The binder covers a largely hydrophobic surface of COMM domain-containing protein 1, where the face of a beta sheet meets a long helix near the C-terminus. All the structures and outcomes here are model-based predictions, and none has been tested in an experiment.

Target sequence: MAAGELEGGKTLSGLLNALAQDTFHGYPGITEELLRSQLYPEVPPEEFRPFLAKMRGILKSIASADMDFNQLEAFLTAQTKKQGGITSDQAAVISKFWKSHKTKIRESLMNQSRWNSGLRGLSWRVDGKSQSRHSAQIHTPVAIIELELGKYGQESEFLCLEFDEVKVNQILKTLSEVEESISTLISQPN

Starting binder: RKRKRIKMDDDDALLLILFIIIGYKYGGNPNVEYVAKIIIEEELKDDSDIAEYIFDIFLSVFSR

In silico complex, binder last:
């Protein structure tokens, strides 16, 4: 990795602006190779791809949470402490970029979310389900999950789910299988 | 309080819950976003409206 080139702040500001155009404002024609060739021409594509993905993910996380100053500082500090994270110089550039672009990015995200469904709320509890056939009363635990779903600016829709122990175990098993698939695909060379 | 309820079969509901969990656990990792899209589209290849719906819900959690 050309670490000095990727750690520099000057081209990172340009990258963040281009990422915002691509990620939040919907401008076509902003490709990985265009960004690499114009902003990081000495970085090979296989090194640039994970760097670009990391920067896009950081911007998405900041924007979707609509972070205030304290949240932004804590988030970026955590990113500097992660293995394969960002440098303190990069965090400073990202912080400055967000403060100056937050309003326009927020407006773009609000427009996009008017048409996309989202999770607005989640509540859950565990109840005892009574079964009293044959003179035996059995209290079987069930998980009750209520999801509040909807598009920005529209009334919520609700999905209420009941999972017994068998279904919960199925969820956990399938989750493990999906996580293994994710880990395998992410570990493959780009 | 008048609530609009969504109906979803058990298998689709399972996938929805799975990707809500994945969204919370792996939020901000773009490689996971791409892989999640592929998995959802493969599992629901004959139900593209449901696949898009689940992916949108996943993104709303994942991008937080």
């Amino acid at each position: 990795m050309a670490a000095g080139e990727l750690e520099g702040g000057k081209t990172l500001s340009g990258l963040l602006n281009a990422l915002a155009q691509d990620t939040f404002h919907g401008y076509p024609g902003i490709t990985e190779e265009l960004l690499r060739s114009q902003l990081y021409p000495e970085v090979p594509p296989e090194e640039f791809r994970p760097f670009l993905a990391k920067m896009r993910g950081i911007l998405k996380s900041i924007a979707s949470a609509d972070m205030d100053f304290n949240q932004l500082e804590a988030f970026l500090t955590a990113q500097t402490k992660k293995q394969g994270g960002i440098t303190s110089d990069q965090a400073a550039v990202i912080s400055k970029f967000w403060k100056s672009h937050k309003t326009k990015i927020r407006e773009s995200l609000m427009n996009q979310s008017r048409w996309n469904s989202g999770l607005r709320g989640l509540s859950w509890r565990v109840d005892g389900k009574s079964q009293s056939r044959h003179s035996a009363q059995i209290h079987t635990p069930v998980a009750i999950i209520e999801l509040e779903l909807g598009k920005y600016g529209q009334e919520s829709e609700f999905l209420c789910l009941e999972f017994d122990e068998v279904k919960v175990n199925q969820i956990l098993k399938t989750l493990s299988e999906v996580e293994e698939s994710i880990s395998t695909l992410i570990s493959q060379p780009n | 309080r008048k609530r609009k309820r969504i109906k979803m079969d058990d298998d689709d509901a399972l996938l929805l819950i799975l990707f809500i969990i994945i969204g919370y656990k792996y939020g901000g990792n773009p490689n996971v976003e791409y892989v999640a899209k592929i998995i959802i589209e493969e599992e629901l290849k004959d139900d593209s409206d449901i696949a898009e719906y689940i992916f949108d819900i996943f993104l709303s959690v994942f991008s937080r």

The binder has an N-terminal loop followed by three helices. The loop runs along the target strand containing F158, helix 1 lies across the sheet and the long helix, helix 2 meets that helix's far end, and helix 3 sits beside target residues N116 to L119. Each step modifies the working design, meaning the best one so far.

## Step 1: L14->K and L18->E

L14->K with L18->E versus the working design: a large advantage to the working design in predicted binding. Both leucines are in helix 1 and face the target's long helix, L14 against Q170 and I171, and L18 against I171, T174 and L175. The variant has no reliable docked position, so there are no new contacts to inspect. Burying charge on this greasy surface is probably costly, though the two changes can't be judged separately. Both are dropped.

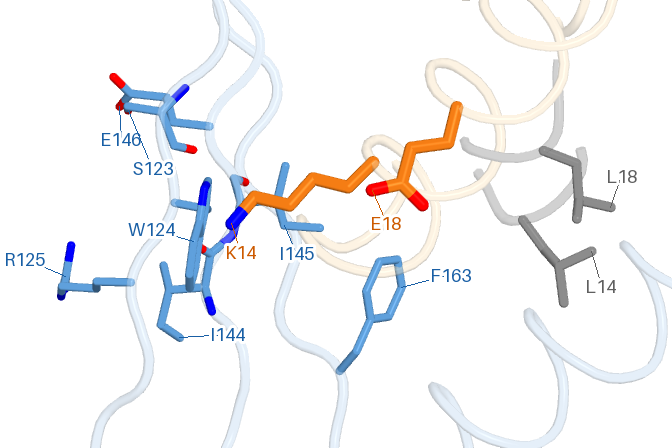
L18->E and L14->K overlaid on the earlier pose near target W124, I145 and F163, with old side chains gray, new ones orange and target residues blue. Each close-up shows one of several predicted models, with close polar atoms joined by dashes; some don't hold up in repeat predictions, and the text doesn't count them.

## Step 2: L16->K and R64->Y

The predicted affinity of the L16->K, R64->Y variant falls sharply. In the working design, helix 1's L16 rests on target L147 in the sheet, and the binder's terminal R64 hydrogen-bonds to the backbone of target L119. The model cannot place the variant with any certainty. A lysine pressed against a leucine is a plausible culprit, but the tyrosine may contribute, and neither is kept.

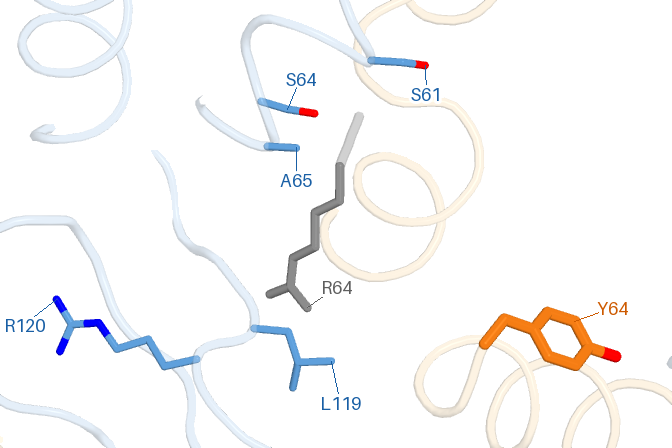
R64->Y overlaid on the earlier pose, near target S61, L119 and R120.

## Step 3: L14->E and F55->Y

Swapped into the working design, L14->E and F55->Y boost predicted binding. Where L14 touched target Q170 and I171, the glutamate keeps the I171 contact and forms a salt bridge with target K167. Position 55, in helix 3, makes no lasting target contact here as either residue. The salt bridge is the visible explanation, although it isn't tested alone. It suggests that position 14 is a rim site, where a side chain can lean on a hydrophobic residue and still expose a polar tip. Both changes carry forward.

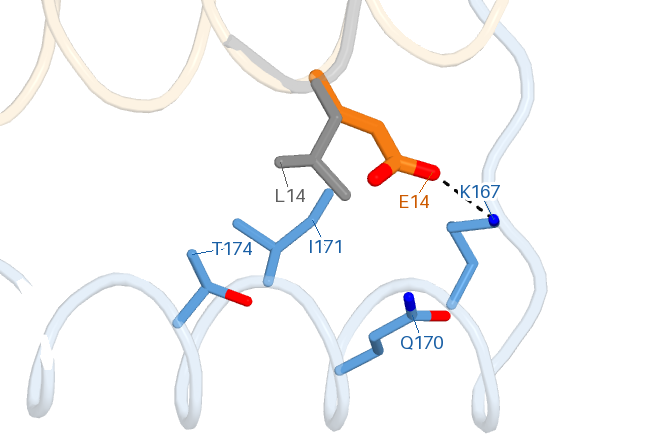
L14->E with target K167, Q170, I171 and T174.

## Step 4: I6->L, D56->N, I57->V and V61->A

I6->L, D56->N, I57->V and V61->A versus the working design: the working design is far ahead in predicted binding. In the loop, I6 lies against target E157 and L159 and makes a backbone hydrogen bond to F158, whereas leucine only grazes that strand and loses the bond. In helix 3, V57 still reaches target L149 but no longer S117 or G118, and A61 only brushes target L119. Position 56 makes faint contact either way.

Binder S60 picks up some contact with L119, but overall these conservative-looking changes seem to loosen two regions at once. All four are discarded.

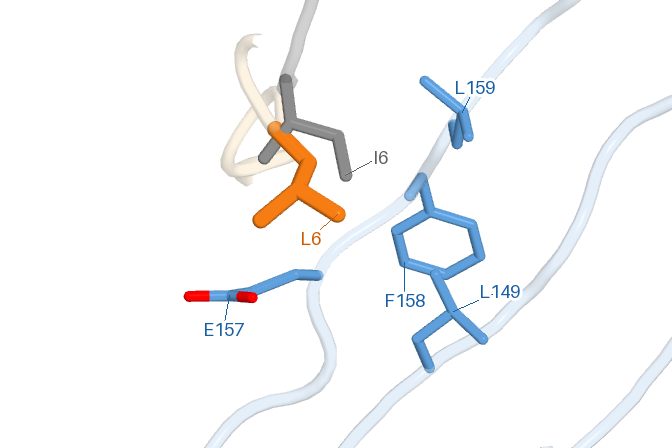
I6->L with target L149, E157, F158 and L159.

## Step 5: K4->R and N31->F

With K4->R and N31->F, predicted affinity decreases. Arginine in the loop does what the lysine did, touching target E157 and hydrogen-bonding to F158 through the backbone. In helix 2, phenylalanine adds target L185 to the I186 contact that N31 had, but binder I22 and V35 both lose touch with target I182. The bulky ring may be propping the binder away from the long helix. The working design stays as it is.

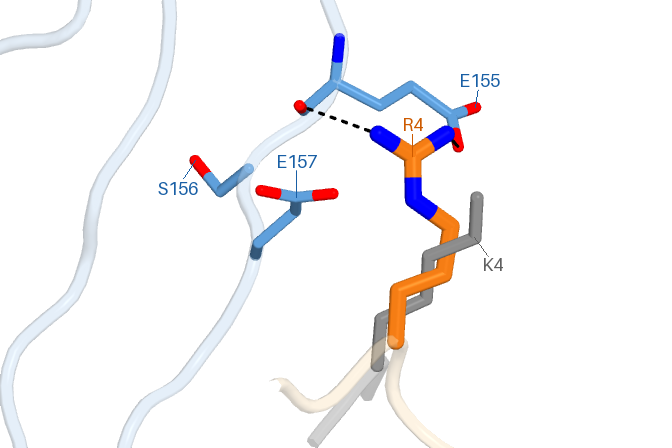
K4->R beside target E155, S156 and E157, with the old binder overlaid on the new pose.

## Step 6: Y26->F and D56->P

Introducing Y26->F and D56->P severely impairs modelled binding, and no dependable complex emerges. Y26, at the end of helix 1, hydrogen-bonds to target E179 and rests against it, and phenylalanine lacks the hydroxyl for that bond. D56 only skims target N116 and S117, but a proline there removes a backbone NH and could kink helix 3. Either might account for the result, and both are left behind.

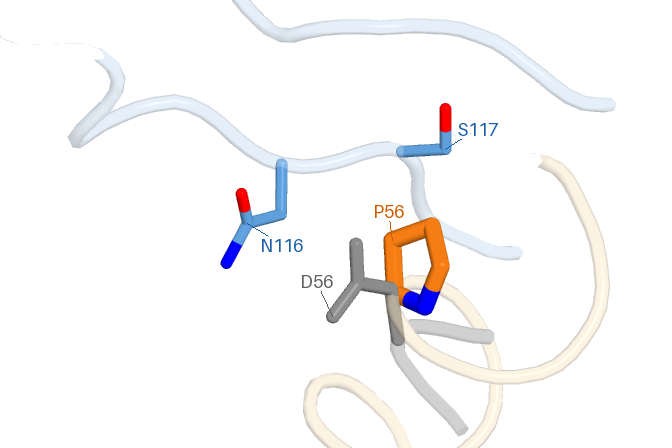
D56->P overlaid on the earlier pose, beside target N116 and S117.

## Step 7: F19->Y, Y26->F, D56->Y and I57->W

F19->Y, Y26->F, D56->Y and I57->W versus the working design: predicted binding strongly favors the working design. The variant finds no convincing placement. It again removes the hydroxyl that bonds to target E179, and adds one at binder position 19, which lightly touches the hydrophobic target V178. It also puts two large rings on helix 3, where I57 fits against target S117, G118 and L149. Crowding is a reasonable guess, but no single change can be blamed and none is retained.

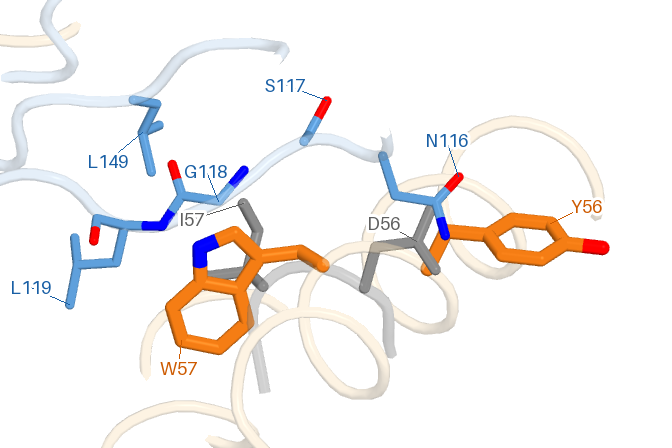
I57->W and D56->Y overlaid on the earlier pose, with target N116 to L119 and L149.

## Step 8: K4->S and Y24->K

The K4->S, Y24->K variant's computed affinity drops. Serine holds neither K4's contact with target E157 nor its backbone bond to F158, and lysine in helix 1 gives up Y24's light touch on target L119. The binder shifts, with R3 losing target E146 and F158, and I6 losing E157. The loop appears to act as a unit, so that a disturbance costs its neighbors' contacts too. Neither change is adopted.

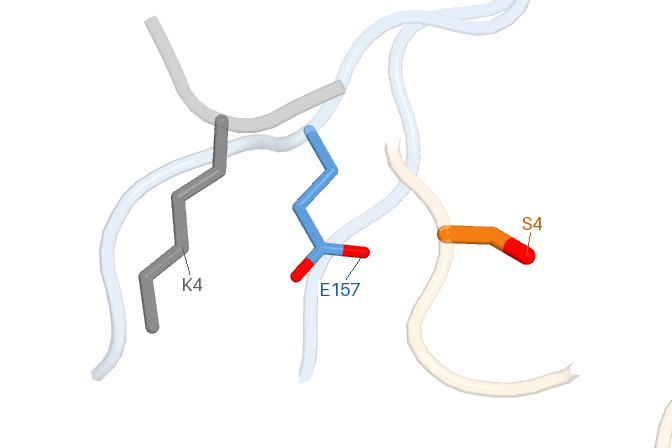
K4->S beside target E157, with the old binder overlaid on the new pose.

## Step 9: K37->W

Placed in the working design, K37->W greatly weakens predicted binding. K37 is in helix 2 and has no consistent target contact, yet the tryptophan variant cannot be docked with confidence. The contacts don't explain this. The lysine stays in the working design.

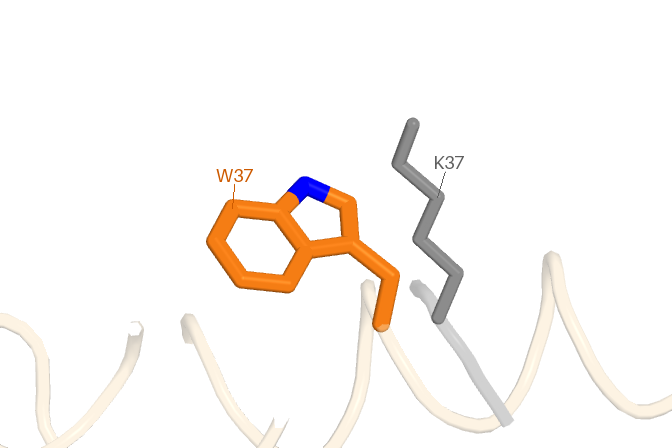
K37->W, with no target residue close enough to be drawn.

## Step 10: R5->Y and F58->Y

R5->Y with F58->Y versus the working design: advantage to the working design in predicted binding. In the loop, R5's salt bridge to target E146 gives way to a tyrosine hydrogen bond, and the ring lies against target E146, F158 and C160. Position 58, in helix 3, has no stable target contact before or after. The binder moves, however, and K4 loses its side-on contact with target E157 while E14 leaves target I171. The pair is not kept.

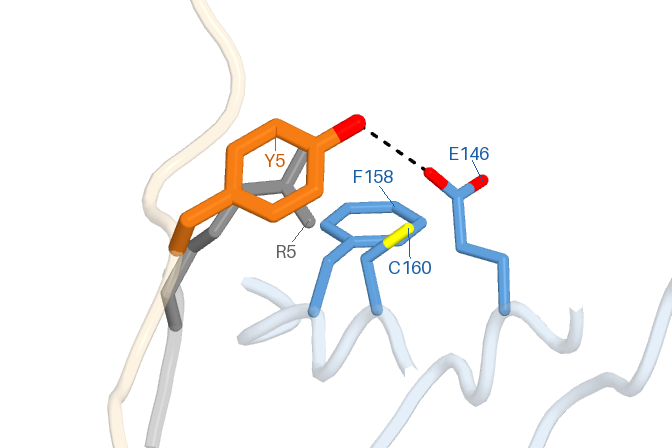
R5->Y with target E146, F158 and C160.

## Step 11: R5->Y

With R5->Y alone, predicted affinity increases. The tyrosine again replaces the salt bridge with a hydrogen bond to target E146 and settles against F158 and C160. K4 again loses contact with target E157, but E14 stays on I171. An aromatic ring with a polar tip probably suits this spot because it covers nonpolar surface while still serving the carboxylate.

The comparison also points to F58->Y as the liability in step 10, perhaps because its hydroxyl disturbs the binder's own packing. R5->Y joins the working design.

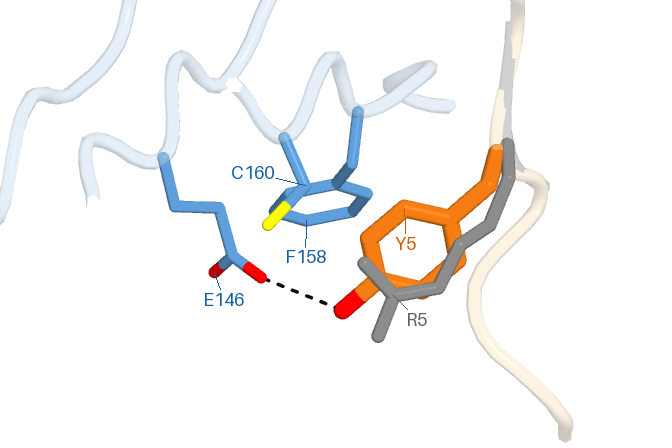
R5->Y with target E146, F158 and C160, and the old binder overlaid on the new pose.

## Step 12: D10->Q

Swapping in D10->Q leaves predicted binding about the same. At this point D10, at the start of helix 1, has no persistent target contact, and the longer glutamine just brushes target E162, F163 and K167. Such glancing contact apparently adds little, so the aspartate stays.

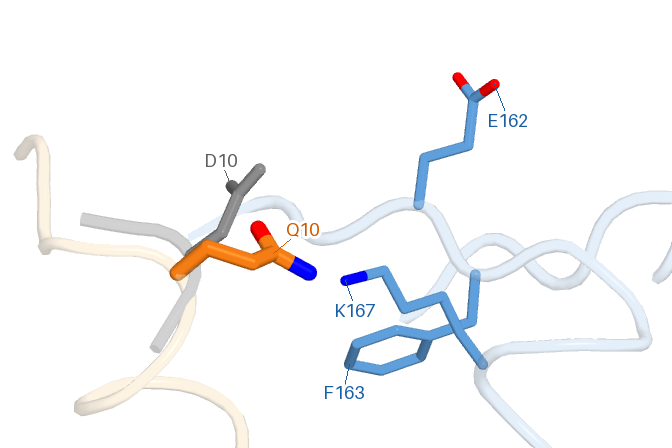
D10->Q with target E162, F163 and K167.

## Step 13: I6->R, Y34->D, D56->W and I57->P

I6->R, Y34->D, D56->W and I57->P versus the working design: the working design leads by a wide margin in predicted binding. No trustworthy complex is found. Arginine replaces the loop isoleucine that lies on target E157 and L159. Tryptophan and proline land in helix 3, where the binder meets target N116 to G118 and L149, and the proline could well break that helix. Y34, in helix 2, has no regular target contact to lose. With several plausible causes, the whole set is dropped.

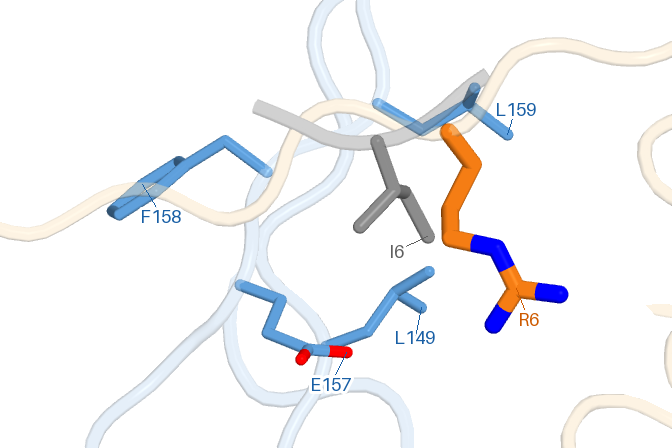
I6->R overlaid on the earlier pose, with target L149, E157, F158 and L159.

## Step 14: R3->L and I57->V

The R3->L, I57->V variant's predicted affinity falls steeply. Leucine in the loop keeps R3's contact with target F158 but cannot make its salt bridge to E146. Binder Y5 also stops resting on E146, although K4 regains target E157. As in step 4, V57 retains target L149 and loses S117 and G118. The same loss in two poor variants hints that isoleucine's extra carbon matters, though it is never isolated. Both changes are set aside.

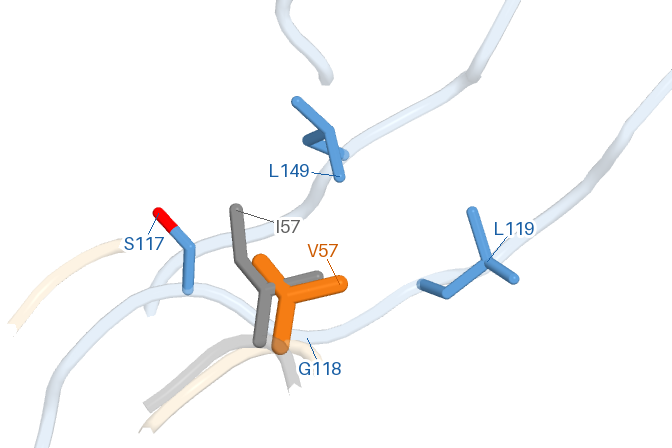
I57->V with target S117, G118, L119 and L149.

## Step 15: R3->I, I20->W, Y34->E and L59->E

Together, R3->I, I20->W, Y34->E and L59->E badly impair modelled binding, leaving the binder's position unresolved. Isoleucine at position 3 cannot form the salt bridge to target E146. In helix 1, I20 sits against target L119 and L147, where tryptophan is probably too large. Binder Y34 and L59 have no firm target contacts at this stage, so the glutamates' effect is hard to read. Nothing carries forward.

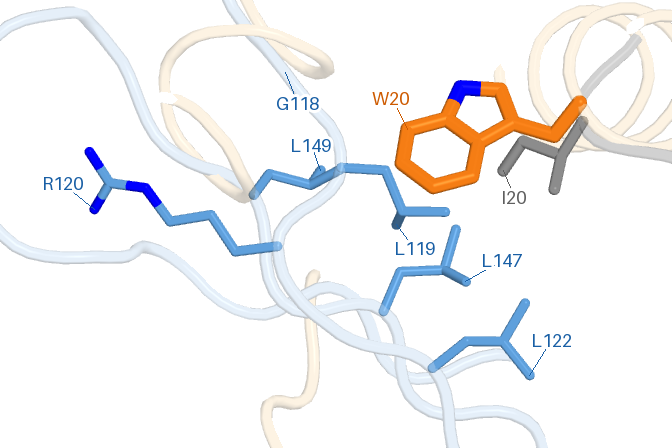
I20->W overlaid on the earlier pose, with target L119, L122, L147 and L149.

## Step 16: E14->Q, L18->I, K37->W and R64->Q

E14->Q, L18->I, K37->W and R64->Q versus the working design: advantage to the variant in predicted binding. Q14 gives up the salt bridge to target K167 but stays on I171. I18 covers the same target residues as the leucine it replaces, T174, L175 and V178. W37 now reaches target A53, on a separate helix, while Q64 loses the arginine's bond to the target L119 backbone and only skims that residue. Elsewhere, binder F19 closes onto target V178 and binder I39 onto target S181.

Snugger packing along the long helix may outweigh the lost polar bonds, but no one change can take the credit. K37->W fared very badly alone in step 9, so its effect seems to depend on context. All four are kept.

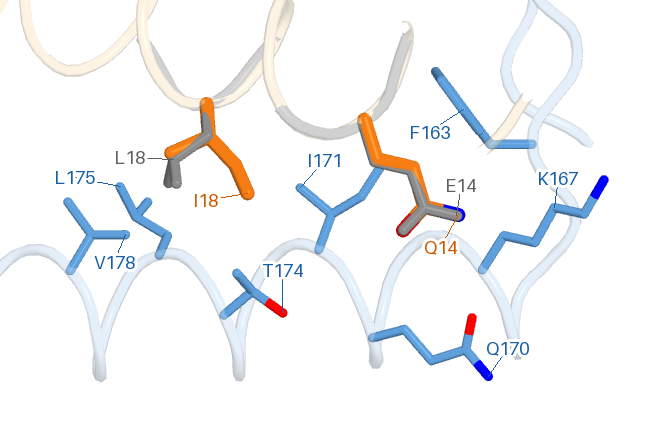
L18->I and E14->Q with target K167, I171, T174, L175 and V178, and the old binder overlaid on the new pose.

## Step 17: S48->P

With S48->P, predicted affinity is essentially maintained. Neither residue engages the target consistently. The position is near the start of helix 3, where proline is usually easier to accommodate than in later turns. The serine remains.

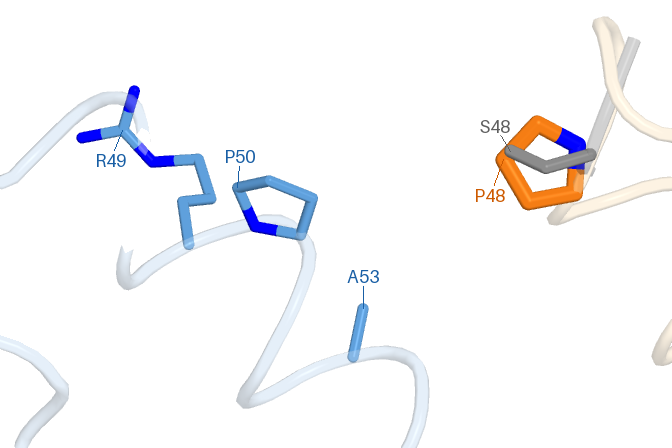
S48->P near target R49, P50 and A53.

## Step 18: E33->A

Swapped into the working design, E33->A impairs predicted binding. Both residues touch target S61 from helix 2, and binder Y34 even gains contact with target G57 and I58, so the contacts don't account for the decline. Losing a negative charge near target K60 is one possibility. The glutamate is retained.

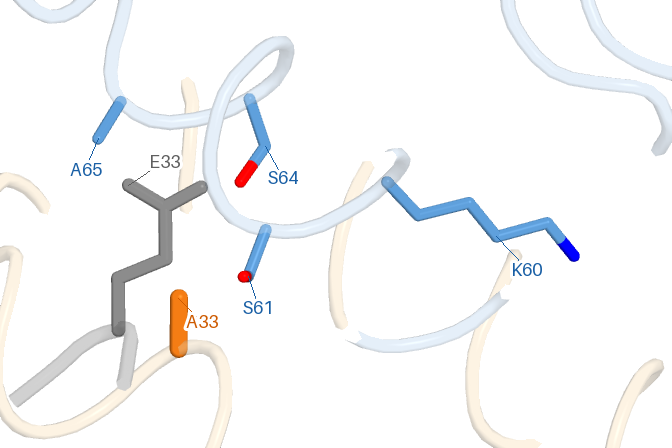
E33->A with target K60, S61, S64 and A65.

## What this target wants

The best design overall is the one from step 16, which is predicted to bind far better than the start. It carries R5->Y, L14->Q, L18->I, K37->W, F55->Y and R64->Q.

Final binder: RKRKYIKMDDDDAQLLIIFIIIGYKYGGNPNVEYVAWIIIEEELKDDSDIAEYIYDIFLSVFSQ

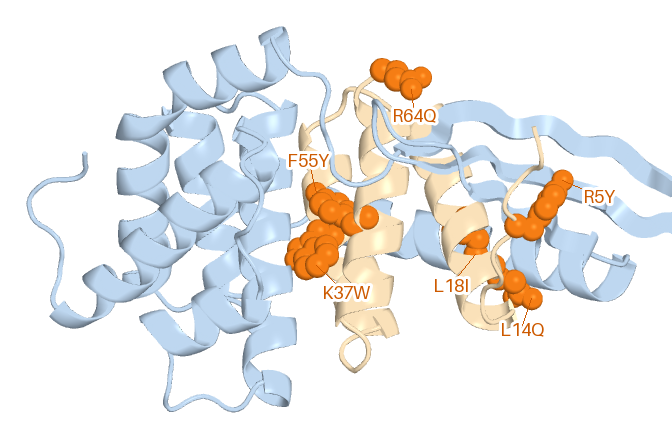
The final complex, with the target pale blue, the binder pale orange and side chains that differ from the start as orange spheres.

The predictions favor a hydrophobic helix 1 at the center of the interface. Binder L16, I17 and I20 cover the sheet around target L147, while I18, F19, I21 and I22 line the long helix around target L175 and V178. Helix 2 extends that strip to target I182 and L185 through V32, V35 and I39. Medium-sized aliphatic side chains do most of this work.

Along the target's F158 strand, the models favor a loop held by backbone bonds from binder K4 and I6, with arginine at position 3 and tyrosine at position 5 both engaging target E146. The tyrosine is the only improvement shown by a single change. On helix 3, they favor keeping I57 and V61 against the target's S117 to L119 stretch.

Polar groups suit the rim. In the final model, binder K25 and Y26 pair with target E179, D10 with target K167, E52 with target R56, D56 with target K60, and Y55 with target S61. Binder position 14 accepts glutamate or glutamine, and position 33 prefers glutamate to alanine.

The predictions argue against charges at binder positions 16 and 18, large rings at 20, 31 and 57, smaller side chains at 4, 57 and 61, and proline within the later turns of helix 3, though these all come from combined changes. They also counsel care at positions with no steady target contact, such as 58, where even an added hydroxyl appears to be costly.